Nanobody design against an HTH iclR-type domain-containing protein from Myxococcota

Target sequence: MTTHKRTTSEEAIALLGSVHELSRANLPIDLGVLAGRLGWGVGRVIRVLSHLEKKGLADRGRCRLSLAGLAVATMLEASRATAAA

Starting nanobody, numbered sequentially along the chain: EVQLQASGGGLVQAGGSLRLSCAASRSSLFLTYFGWYRQAPGKQRELVASINANGRTDYPDSVKGRFAISRDNAENTVYLQMNSLKPEDTAVYYCNTEDVLDRSFWGQGTQVTVSS

The predicted pose of the binder on its target:
């Protein structure tokens, strides 16, 4: 029952990945861009970004990953490549 | 799967200090959170210190100013420095960690006994 309100690991990973992709491509990052890419409302982007900030993986005010967030995004990229192999 | 090994407990006089350690095995995913919890007989387990991936810490009022959590990411180890210990701090202390998928892992407890 408590799982219906998902700032879930899936949401967190998806947002983290989107911020990472835009940052690597040197593309603009803001709430509207993230919402469009993920197919989410802006409120959902804000909730999930705040969740990442509590974990120390993002800076909500700047729509940026922290150094720890960058490390996690890089590890998740590597983990997906390894699992696909 | 993360395995946690907690150590450093023991018997100490009131007003004394102890330092607990918790070593985590390597994980395929980054560990985003470490927490120390304690449980005295007949009581619910309670958080006493936490630290996130960015180093931000949090403490309940009962231990604030007396306990300090720190982490050594190179060693995958978290510490709890406990100062000005009181008999009411007597409990089994457990370390806990979470990965980016919010999976939670717990260590064995280590007994802390504070004599008056």
């Amino acid at each position: 029952m408590t799982t219906h309100k998902r700032t879930t690991s899936e949401e967190a990973i998806a947002l983290l990945g989107s911020v990472h992709e835009l940052s690597r491509a040197n593309l603009p990052i803001d709430l509207g861009v993230l919402a469009g890419r993920l197919g989410w409302g802006v409120g959902r982007v804000i909730r999930v970004l705040s969740h990442l900030e509590k974990k120390g993986l993002a800076d909500r005010g700047r729509c940026r990953l922290s150094l720890a967030g960058l490390a996690v995004a890089t590890m998740l990229e590597a983990s997906r490549a390894t699992a696909a192999a | 799967e993360v395995q946690l090994q907690a150590s450093g407990g023991g018997l100490v006089q009131a007003g004394g200090s102890l330092r607990l350690s918790c070593a985590a095995s390597r994980s395929s995913l980054f560990l985003t959170y470490f927490g120390w919890y304690r449980q005295a007989p007949g009581k619910q387990r309670e958080l006493v210190a936490s630290i996130n991936a960015n180093g931000r810490t949090d403490y309940p009022d009962s231990v604030k100013g007396r306990f300090a959590i720190s982490r050594d990411n190179a060693e995958n180890t978290v510490y709890l420095q406990m100062n000005s210990l009181k008999p009411e701090d007597t409990a089994v202390y457990y370390c806990n960690t979470e990965d980016v998928l919010d999976r939670s892992f717990w260590g064995q407890g280590t007994q802390v006994t504070v004599s008056s």

Every structure and every effect on binding described here is a computed prediction, not a measurement.

Round 1 tries N54H in CDR2, and the variant is a weaker predicted binder than the starting design, which remains the incumbent. Neither molecule settles into a reliable pose, so contacts cannot explain the difference.

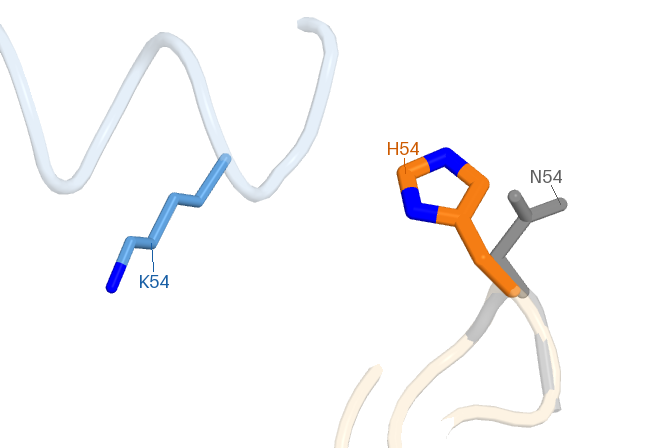
N54H near target Lys54, with the old binder overlaid on the new pose; close-ups show old side chains in gray, new ones in orange and target residues in blue. These views use one predicted model apiece and draw its polar contacts as dashes; some don't hold up in repeat predictions, and the text doesn't count them.

Round 2 brings T32V+N54S+G55D, by the model's reckoning a stronger binder and the new incumbent. A defined pose now appears. In CDR1, Val32 rests against target Lys55 and Leu57, where replacing a hydroxyl with a methyl plausibly suits the nonpolar contact. In CDR2, Ser54 lies against target Gly56 and hydrogen-bonds to its backbone, while Asp55 makes no consistent contact. The three mutations cannot be credited separately.

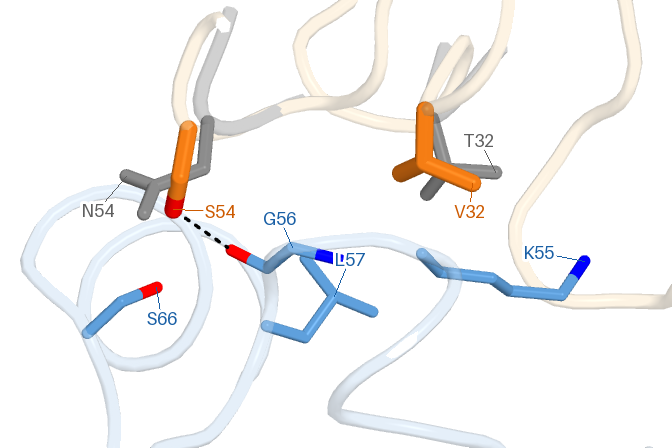
T32V and N54S with target Lys55, Gly56, Leu57 and Ser66.

Round 3 is F30Y+A53L+L101I. It greatly hurts predicted binding, and the pose becomes uncertain. In the incumbent, Phe30 lies on target Val72, Met75 and Leu76, Ala53 pairs backbone to backbone with target Lys55 beside Gly56, and Leu101 in CDR3 meets target Ser9 and Ile13. A hydroxyl on a hydrophobic patch, extra bulk at a close backbone contact or altered branching at 101 could each be responsible.

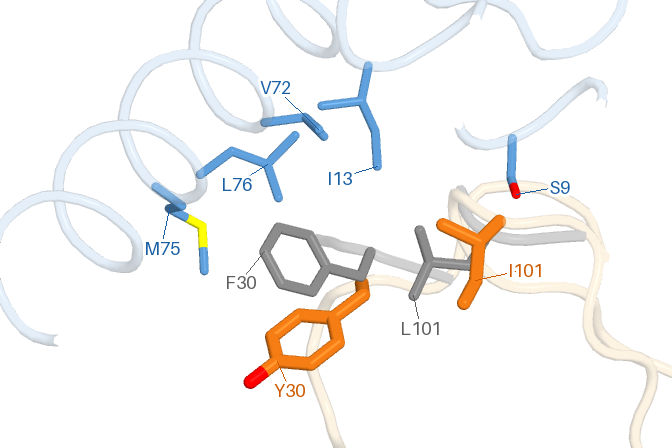
F30Y and L101I overlaid on the earlier pose, with target Ser9, Ile13, Val72, Met75 and Leu76.

In round 4, with N52D+S54N, modelled recognition of the target is far poorer than in the incumbent, and no dependable pose remains. Binder Asn52 had hydrogen-bonded to the target's Lys54 backbone and nestled against its Lys55 and Gly56. Aspartate lacks the amide's hydrogen-bond donor, which may matter there, but the variant also gives up Ser54, which had bonded to target Gly56.

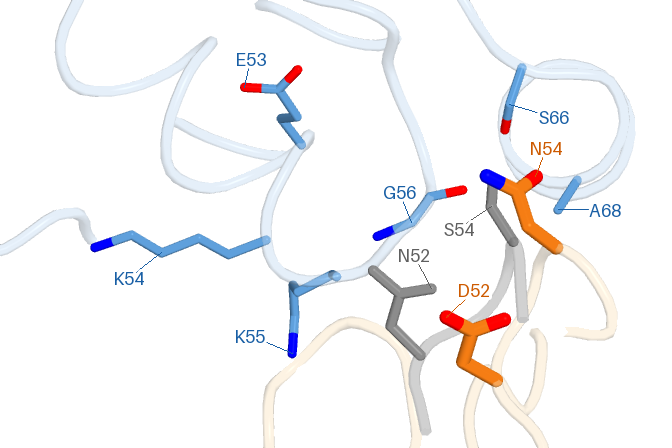
N52D and S54N beside target Glu53, Lys54, Lys55 and Gly56.

Round 5 makes L29S in CDR1, which seems to leave predicted complex formation about unaffected, so the incumbent stays. Leu29 touched target Met75, whereas Ser29 has no lasting contact, and binder Phe30 also loses touch with target Leu76. These contacts appear dispensable in this design.

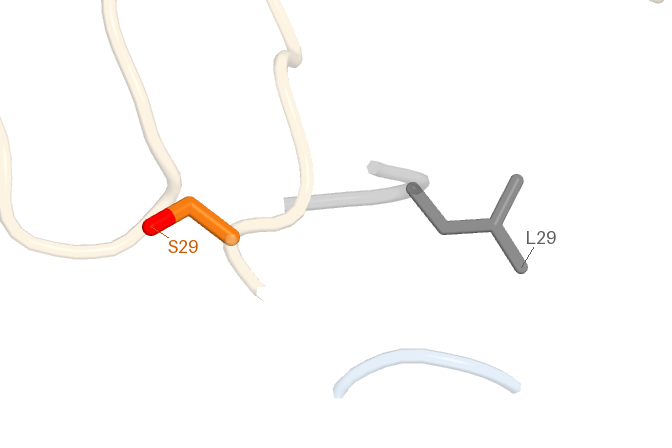
L29S, with the old binder overlaid on the new pose and no target residue close enough to draw.

Round 6 tests L101Y, a far stronger predicted binder that becomes the incumbent. Leucine contacted target Ser9 and Ile13, and tyrosine keeps only Ile13. A broad ring may cover that hydrophobic side chain better, though the contacts alone do not account for so large a gain.

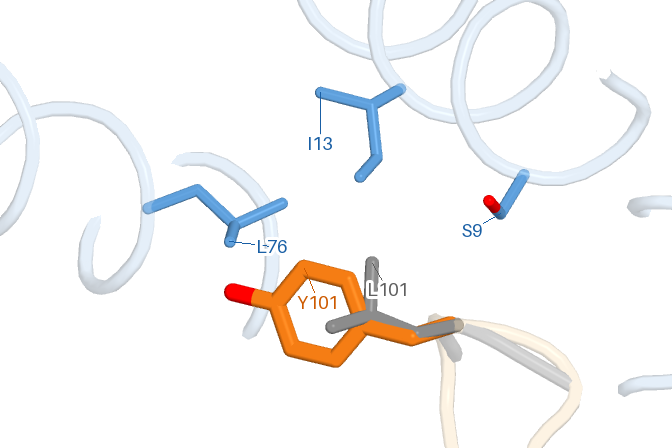
L101Y with target Ser9, Ile13 and Leu76.

Round 7 changes CDR2 with D58N, computed to bind about as well as the incumbent, and it is not kept. Neither side chain engages the target consistently, which fits an apparent indifference to this charge.

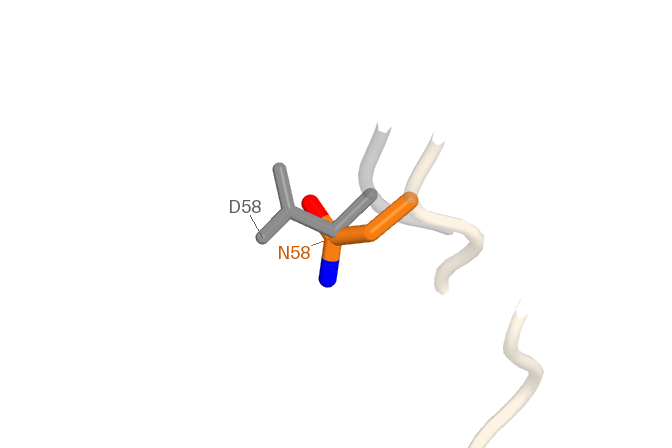
D58N, with no target residue close enough to draw.

Round 8 rewrites CDR3 with V100E+Y101D+D102P. This badly hurts predicted binding and leaves the pose unresolved. Val100 had grazed target Ser9, Leu57 and Val72, and Tyr101 had covered target Ile13, mostly nonpolar surroundings that should suit carboxylates poorly. Proline also cannot reproduce Asp102's hydrogen bond to target His51 or its salt bridge with target Lys55.

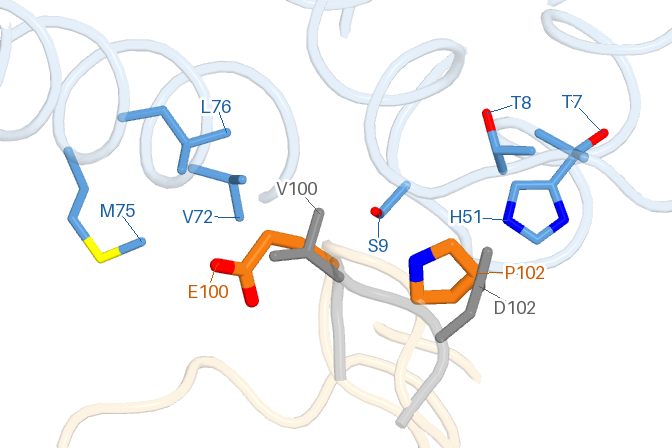
V100E and D102P with target Ser9, His51 and Val72.

In round 9, V32Q+D102T, predicted recognition is much poorer, with no convincing pose. Glutamine puts a longer, polar side chain where Val32 fitted against target Lys55 and Leu57, and threonine removes the charge that paired with the same lysine. Both mutations bear on that residue, and either could drive the loss.

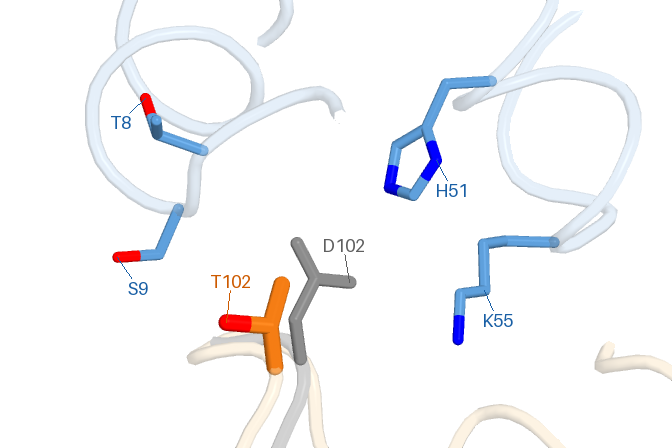
D102T with target Thr8, Ser9, His51 and Lys55.

Round 10, A53N+V100H, seems to strongly disfavor complex formation in the model, which no longer places the binder reliably. Asparagine may crowd the close approach of Ala53 to target Lys55 and Gly56. Histidine is likewise larger and more polar than Val100, and may not fit beside target Leu57 and Val72.

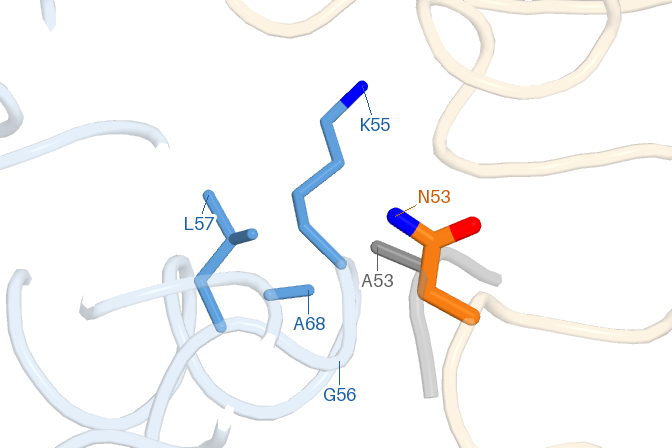
A53N with target Lys55, Gly56, Leu57 and Ala68.

Round 11 introduces Y33W+Y101W, a stronger predicted binder that takes over as incumbent. In CDR1, Tyr33 had no regular contact, while Trp33 just brushes target Lys54. Trp101 keeps target Ile13 and also reaches Leu76. Binder Glu98 loses a salt bridge with target Lys55, yet the design improves. Wider hydrophobic coverage by Trp101 is a plausible reason, but neither mutation is tested alone.

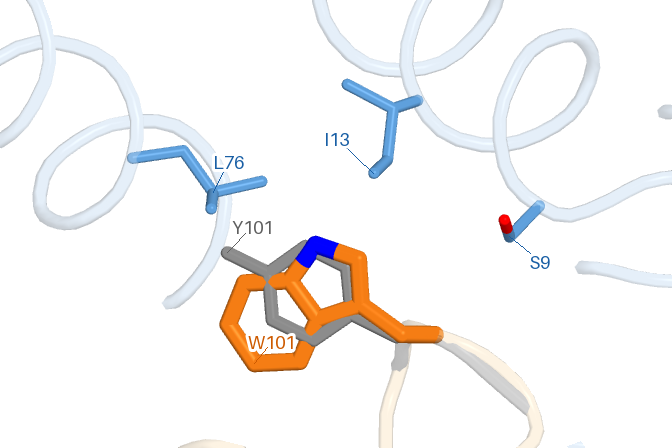
Y101W with target Ser9, Ile13 and Leu76.

Round 12 combines L29K+W33E+A53Y, by the model's reckoning a far weaker binder without a trustworthy pose. Leu29 had only skimmed target Ala71, Val72 and Met75, and Trp33 was similarly marginal at target Lys54. That points to tyrosine crowding Ala53's backbone pairing with target Lys55, although the new charges may contribute.

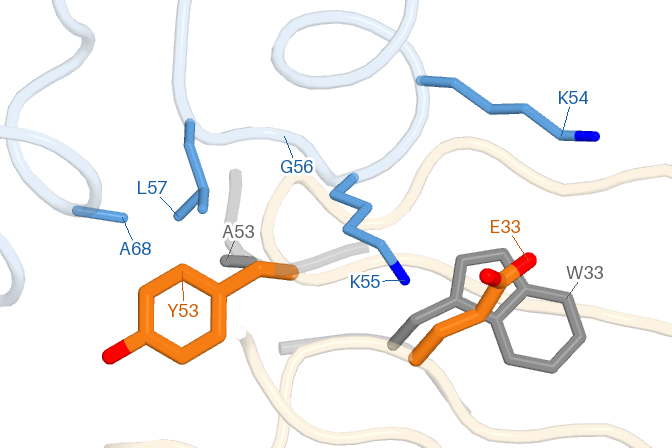
W33E and A53Y with target Lys54, Lys55, Gly56 and Leu57.

Round 13 is F30H+N52D. It sharply hurts predicted binding, and the pose is again ill-defined. Histidine is a smaller, more polar cover for target Val72, Met75 and Leu76 than Phe30. Binder Asn52 had bonded to the backbone of target Glu53 and Lys54, where a carboxylate would probably face carbonyl oxygens. As in round 4, N52D has a companion mutation, so its own cost is uncertain.

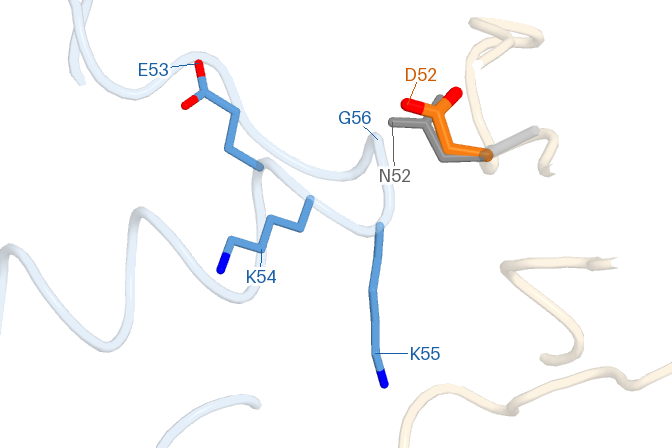
N52D with target Glu53, Lys54, Lys55 and Gly56.

In round 14, with E98K+D102N in CDR3, computed recognition is poorer than in the incumbent, though a pose survives. Position 98 has no stable contact before or after. Asn102 hydrogen-bonds to target His51, Lys55 and the Thr7 backbone, but cannot form aspartate's salt bridge. This suggests that neutral bonds do not fully replace the charge, although Lys98 could also repel the target's lysines.

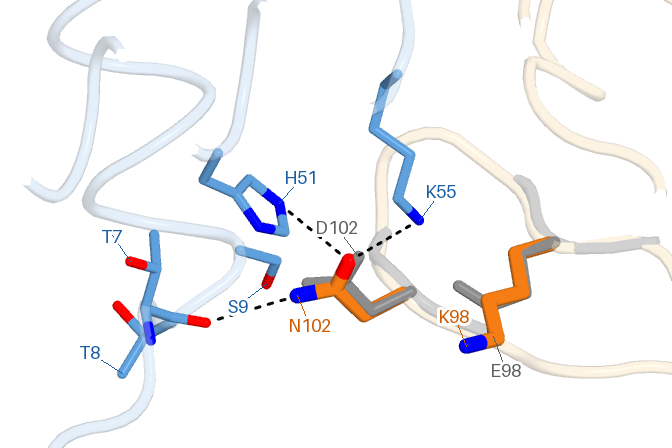
E98K and D102N with target Thr7, His51 and Lys55.

Round 15, L29F+F30D, seems to heavily disfavor the modelled complex. Phe29 sits more firmly than leucine on target Ala71, Val72 and Met75, and binder Val100 closes on target Val72. Asp30, however, retains only Met75 from phenylalanine's patch, losing Val72 and Leu76. The likely lesson is that extra packing nearby cannot offset a charge in place of this ring.

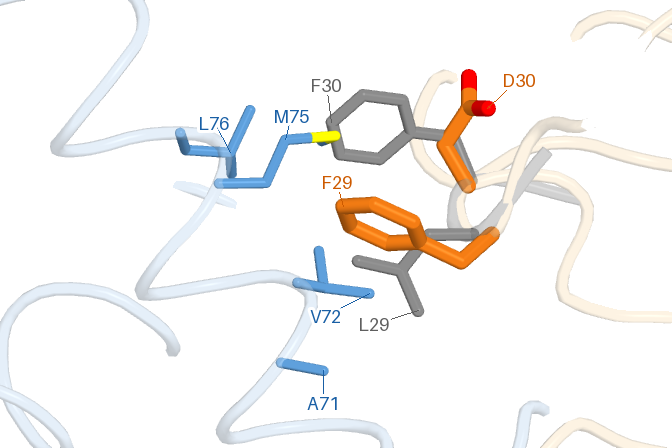
L29F and F30D with target Ala71, Val72, Met75 and Leu76.

Round 16 enlarges two valines with V32L+V100Y, giving a much weaker predicted binder with no settled pose. Val32 had pressed on target Lys55 and Leu57, and Val100 had lightly touched both, along with Ser9 and Val72. Since both replacements remain largely hydrophobic, size or shape is the more probable obstacle.

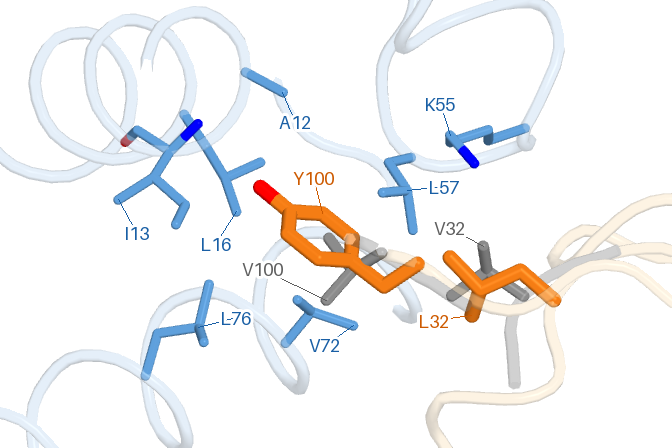
V32L and V100Y with target Ile13, Lys55, Leu57 and Val72.

Round 17 tries L29E+N52K, computed to be a far weaker binder, again with no reliable placement. Glutamate brings charge to the hydrophobic edge that Leu29 skimmed. Lysine replaces Asn52's compact, backbone-bonding amide with a long cation near target Lys54 and Lys55. Either change could be at fault.

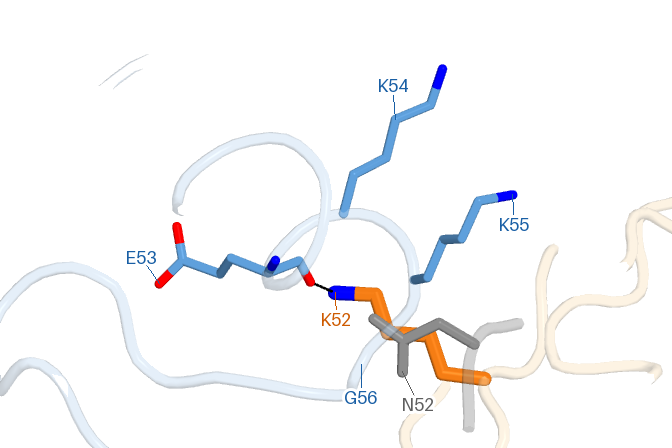
N52K with target Glu53, Lys54, Lys55 and Gly56.

The best design overall is the round 11 incumbent, carrying T32V+Y33W+N54S+G55D+L101W. It has a confidently modelled interface and is predicted to bind far better than the start.

Final sequence: EVQLQASGGGLVQAGGSLRLSCAASRSSLFLVWFGWYRQAPGKQRELVASINASDRTDYPDSVKGRFAISRDNAENTVYLQMNSLKPEDTAVYYCNTEDVWDRSFWGQGTQVTVSS

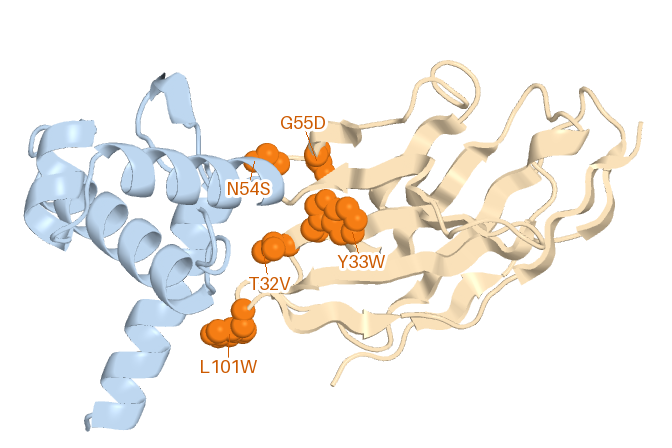
The final complex, with the target in pale blue, the binder in pale orange and side chains that differ from the start as orange spheres.

The predictions favor a binder that covers the target's hydrophobic helix surfaces with aromatic rings: Phe30 on Val72, Met75 and Leu76, and tyrosine or tryptophan at 101 on Ile13, with tryptophan also reaching Leu76. L101Y is the only gain traced to a single mutation.

Along the target's Glu53 to Leu57 stretch, they favor compact binder residues. Asn52, Ala53 and Ser54 hydrogen-bond to its backbone, with Ser54 also reaching target Ser66, and Val32 fits against target Lys55 and Leu57. That lysine also bonds to the backbone of binder Asp99 and pairs with Asp102, whose carboxylate engages target His51 as well.

The predictions argue against polar replacements for Phe30, charge at 52, anything bulkier at 32, 53 or 100, and loss of the acid at 102. These cautions all come from combined mutations, so each is provisional. Serine at 29 and asparagine at 58 are each tolerated alone, suggesting some freedom at those binder positions.